Binder substitutions at the interface with a DPANN RelE toxin

A phenylalanine in a loop is the most distinctive residue of this site on the addiction module toxin RelE from the DPANN group. Beside it lie strands bearing hydrophobic side chains, bordered by lysines and arginines.

Target sequence, possibly one domain of the protein: MKFNVIWSPKSDKQMMRLDKTIRKRIYEKVESIRNNPYNFTKRLFGMELYSLRAGDYRVIMNIRRNVMTIFIVKVGHRKEVYERLEK

Starting minibinder, 93 residues: NNAPPDHMTDEQLRALAAQFLETMKAMLAEYKRAEAQGGTGEGQSLVQRINEDELEDLFFFLDDLRDNFPDDEEIAELDEVALNLYKQVRAAQ

All structures and effects described here come from computational prediction, not measurement. Initially, binder residues M24, M27, I50, L55 and L58 surround that phenylalanine, target F45. The binder's helix 2 crosses the target strands, and its helix 3 reaches target R84 and L85. Each candidate is made from, and compared with, the best design so far. Residues belong to the binder unless assigned to the target.

(1) N68→Y, in helix 2, leaves predicted affinity about the same. The asparagine only grazes target K10, and the larger tyrosine finds no lasting partner, which suggests a position peripheral to the interface. N68 is retained.

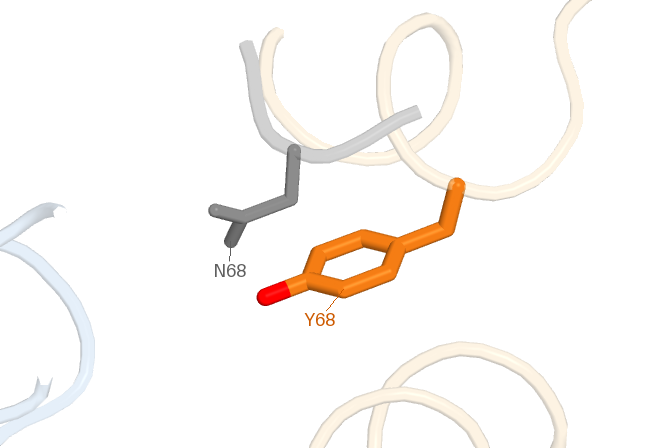
N68→Y with the old binder overlaid on the new pose, the old side chain gray and the new one orange; target residues, otherwise blue, are too distant to appear. Dashes in these pictures mark polar contacts in a single prediction; the text follows the consensus of the predictions, so the two can differ.

(2) With F60→A, in helix 2, predicted affinity falls. The phenyl ring lies against target R58, I60, K74, V75, G76 and V81, a surface that a methyl group cannot span. Lost packing may matter in this design, but the model cannot place the alanine candidate reliably, so its contacts are unknown. F60 stays.

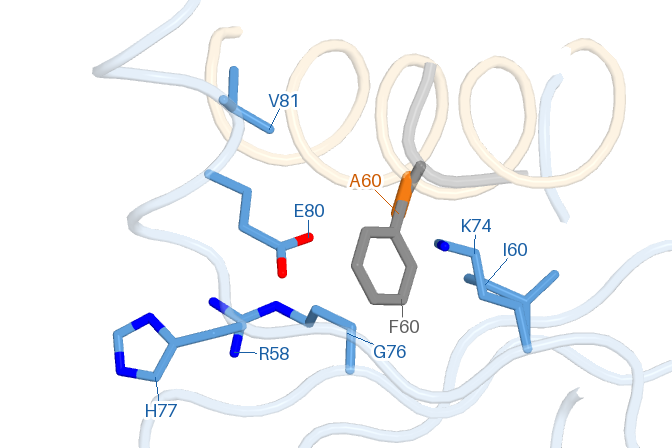
F60→A among target R58, I60, K74, G76 and V81.

(3) D79→A, in helix 3, makes the design less likely to bind, by the model. Aspartate forms a salt bridge with target R84, which alanine cannot do. That loss is a plausible cause, although the new complex is too uncertain to inspect. D79 is kept.

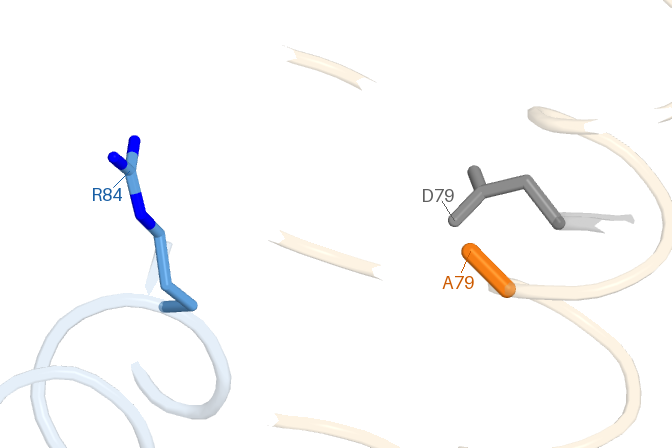
D79→A beside target R84.

(4) On substituting F61→K in helix 2, the modelled interface deteriorates. Phenylalanine covers L49 and V73 on the target strands, where burying a charged lysine would probably be costly. No dependable binding geometry emerges, and the starting design remains the best so far.

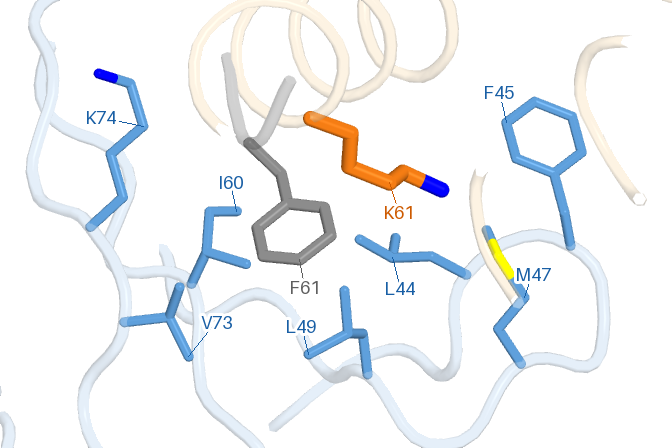
F61→K with target residues including F45, L49, I60 and V73.

(5) D6→G, in the N-terminal loop, and F59→L, in helix 2, together increase predicted affinity. Aspartate merely brushes target I6, whereas glycine makes a backbone-to-backbone hydrogen bond with target W7, perhaps because its flexibility lets the loop align with that strand. Position 59 shifts its packing from target L85 to V81, while L83, Y86 and K87 gain contacts along the same target helix. Neither substitution can be credited alone, and both are carried forward.

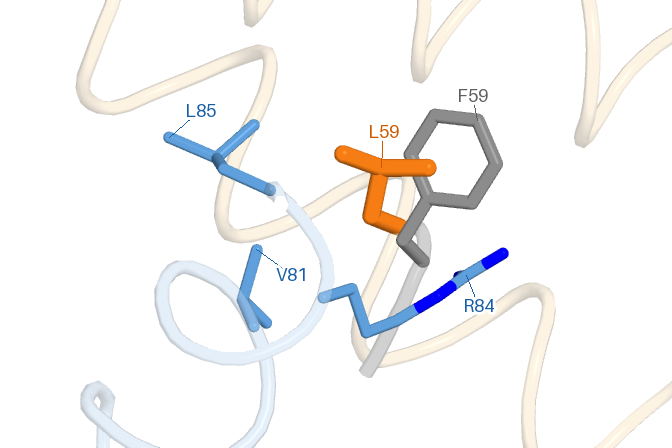
F59→L near target V81, R84 and L85.

(6) With L13→E, in helix 1, predicted affinity rises. Leucine simply rests against target S8. Glutamate hydrogen-bonds to that serine and to the backbone of target K10, and also touches target P9. This polar spot at the start of a target helix appears to suit a hydrogen-bond acceptor, and E13 is adopted.

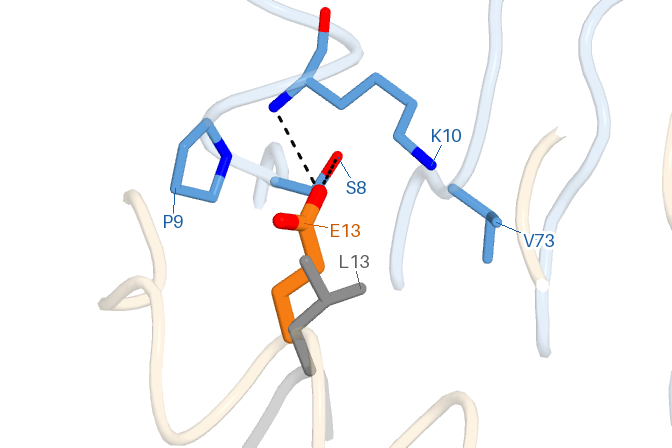
L13→E with target S8, P9, K10 and V73.

(7) Combining P5→S, in the N-terminal loop, with F20→R, in helix 1, makes predicted affinity fall sharply. Position 5 has little contact in either form. F20 sits against target M47, E48, L49 and N62, of which arginine keeps only L49 while adding target V73. A charge in this largely hydrophobic patch is the likelier cause, though it is not tested separately. Both substitutions are discarded.

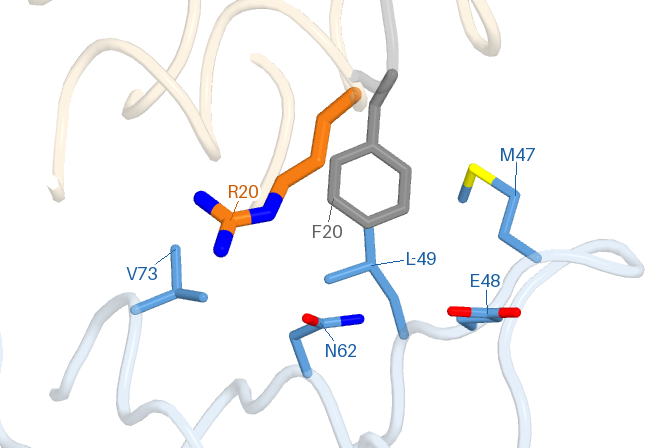
F20→R among target M47, E48, L49, N62 and V73.

(8) The candidate carrying E56→Y in helix 2 and K87→E in helix 3 is less likely to bind, by the model. Tyrosine gives up a salt bridge with target R78 for a hydrogen bond to its backbone and packing against target R58, R78 and V81. Position 87 touches target L85 with either charge. The bulkier ring, the lost ion pair or the charge reversal could each contribute, and neither substitution is kept.

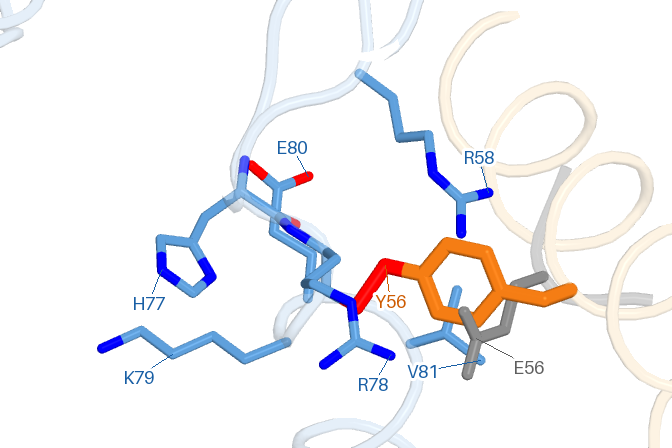
E56→Y with target residues including R58, R78 and V81.

(9) Q19→E, in helix 1, has no appreciable effect on predicted affinity. A hydrogen bond with target R64 becomes a salt bridge, whose added attraction may be offset by the cost of stripping water from the charges. Q19 remains.

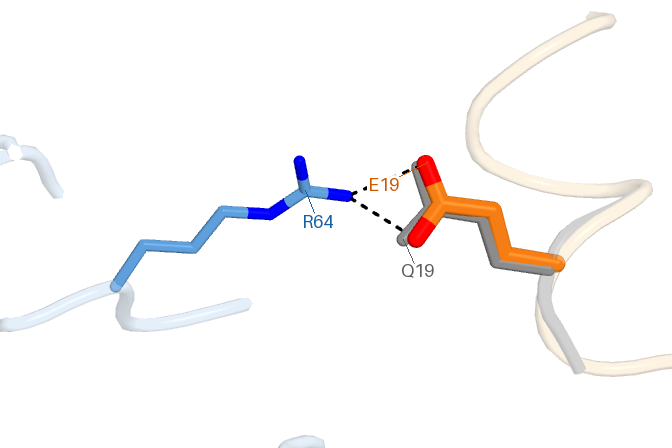
Q19→E beside target R64.

(10) After H7→M, in the N-terminal loop, the design is about as likely to bind, by the model. Histidine's hydrogen bond to target D12 gives way to packing against target P9 and D12, apparently an even exchange. The substitution is not carried forward.

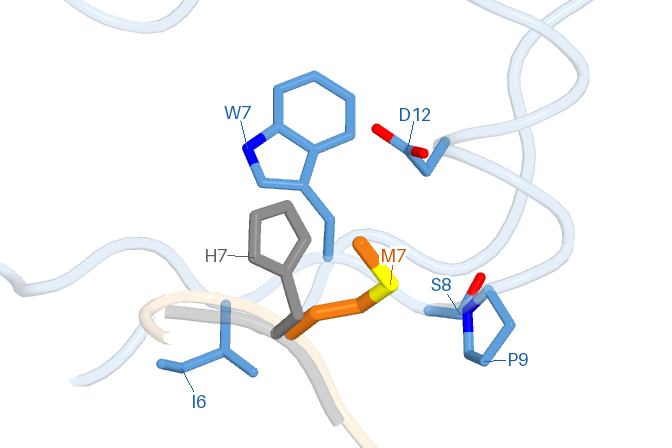
H7→M near target W7, P9 and D12.

(11) With I50→M, in the loop before helix 2, the modelled interface improves. Both side chains contact target F45, but the longer, unbranched methionine may fit the ring more closely. D57 also gains contact with that ring, and H7 with target W7. M50 joins the best design so far.

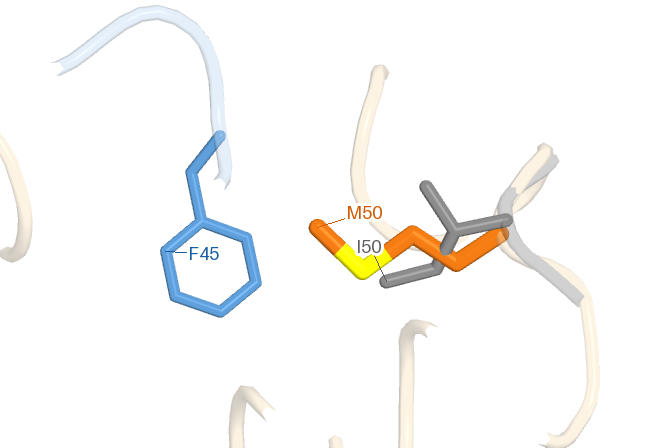
I50→M beside target F45.

(12) F60→A, repeated on the current design, leaves predicted affinity essentially unchanged. Of the ring's broad contacts, alanine preserves only target K74, while neighboring F61 picks up target I60 and V73. This compensation, or support from the substitutions adopted since candidate 2, may explain why the same truncation is now tolerated. F60 is retained.

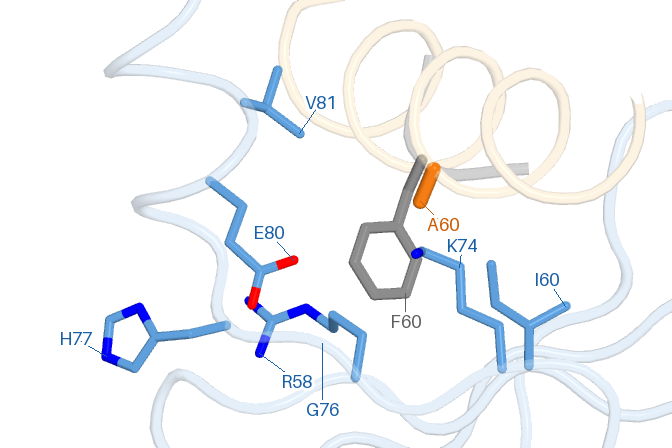
F60→A with target R58, I60, K74, G76 and V81.

(13) With L16→P, in helix 1, the modelled interface deteriorates markedly. Leucine packs against target N62 and F71, whereas proline scarcely reaches target N62 and R64. The N-terminal loop also loses its hydrogen bonds to target W7 and D12. Proline lacks a backbone amide hydrogen and probably distorts the helix, displacing the adjoining loop. L16 stays.

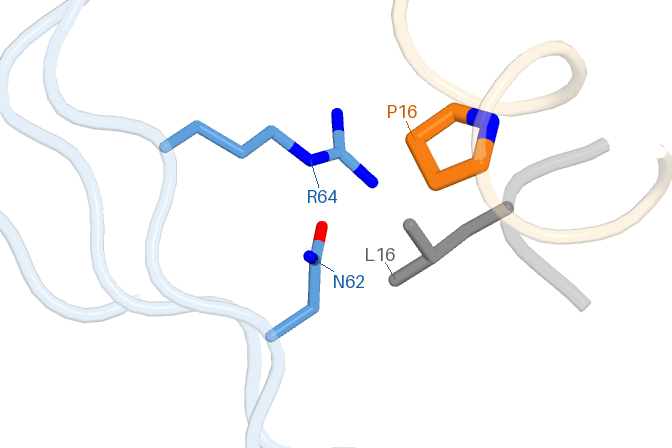
L16→P near target N62 and R64, with the old binder overlaid on the new pose.

(14) D64→V, in helix 2, increases predicted affinity. Aspartate forms a salt bridge with target K10 and touches target V73. Valine gives up the ion pair and lies against target V73 and K74. Elsewhere, L16 reaches target V73, M24 meets target F45, and E52 pairs with target R78. A nonpolar side chain seems better suited to this strand surface despite the nearby lysines, and V64 is adopted.

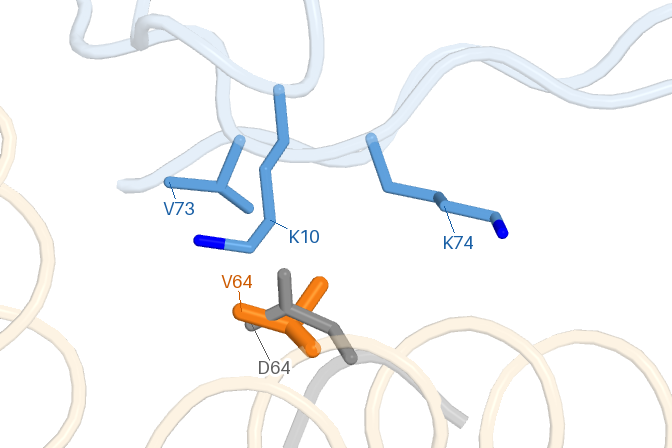
D64→V with target K10, V73 and K74.

(15) D10→P in helix 1, together with R90→F in helix 3, leaves the modelled interface about as good as before. Position 10 still touches target P9, and proline is generally easier to accommodate near the start of a helix. Phenylalanine keeps contact with target Y82, adds target L85 and removes a positive charge close to target R78. However, D63 exchanges its salt bridge with target R84 for one with target K10, and gains and losses may cancel. Neither substitution is kept.

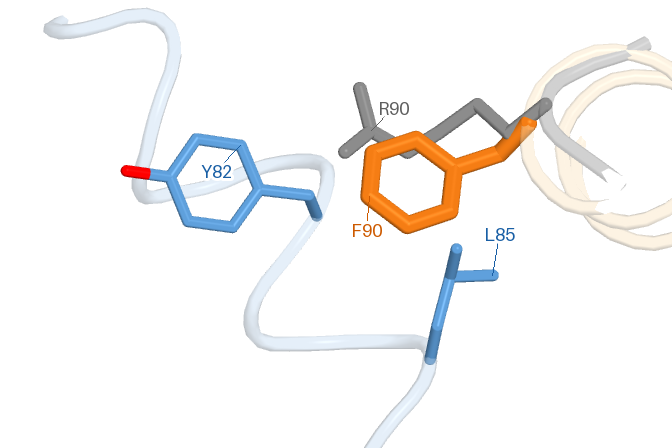
R90→F beside target Y82 and L85.

(16) With H7→F, in the N-terminal loop, predicted affinity holds roughly steady. Packing against target W7 and D12 replaces the hydrogen bond to that aspartate. As with methionine, added surface contact appears to make up for the polar interaction. H7 remains.

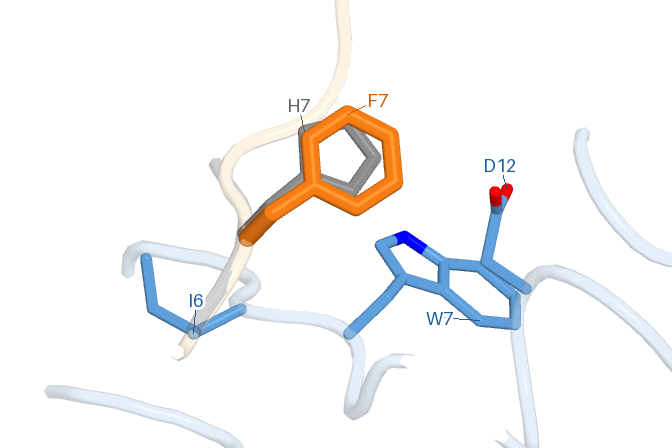
H7→F near target I6, W7 and D12.

(17) E56→Q, in helix 2, makes little difference to predicted affinity. Glutamine hydrogen-bonds to target R78 in place of the salt bridge and still contacts target V81. D53 takes over from E52 in pairing with that arginine, so a charge at position 56 seems dispensable when another acid is nearby. E56 is retained.

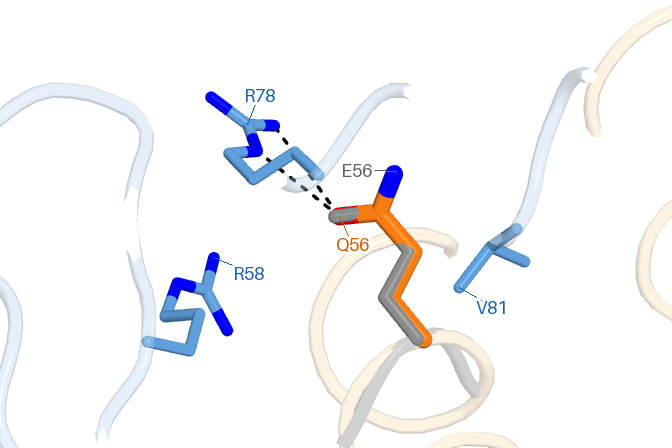
E56→Q with target R58, R78 and V81.

The best design overall is candidate 14, which carries D6→G, L13→E, I50→M, F59→L and D64→V. Its interface is confidently predicted, and by the model it is far more likely to bind than the starting design.

Final sequence: NNAPPGHMTDEQERALAAQFLETMKAMLAEYKRAEAQGGTGEGQSLVQRMNEDELEDLLFFLDVLRDNFPDDEEIAELDEVALNLYKQVRAAQ

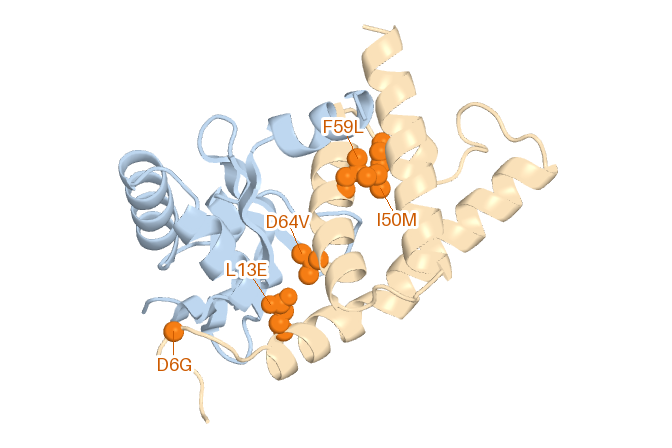
The final complex, with the target pale blue, the binder pale orange and the side chains that differ from the start shown as orange spheres.

For this target, the predictions favor a hydrophobic center: methionine at position 50 among the residues enclosing target F45, with L16, F20, F61 and V64 covering the surface around target M47, L49, F71 and V73. F60 adds broad packing, although the need for it depends on the rest of the design. At the rim, they favor glutamate at 13 for target S8 and the target K10 backbone, and aspartate at 79 for target R84. Glycine at 6 and leucine at 59 are supported as a pair. Positions 19 and 56 accept either an acid or an amide opposite their target arginines, and position 7 tolerates histidine, methionine or phenylalanine. The predictions argue against proline at 16 within helix 1, a positive charge at 61 and probably at 20, and tyrosine at 56 combined with glutamate at 87.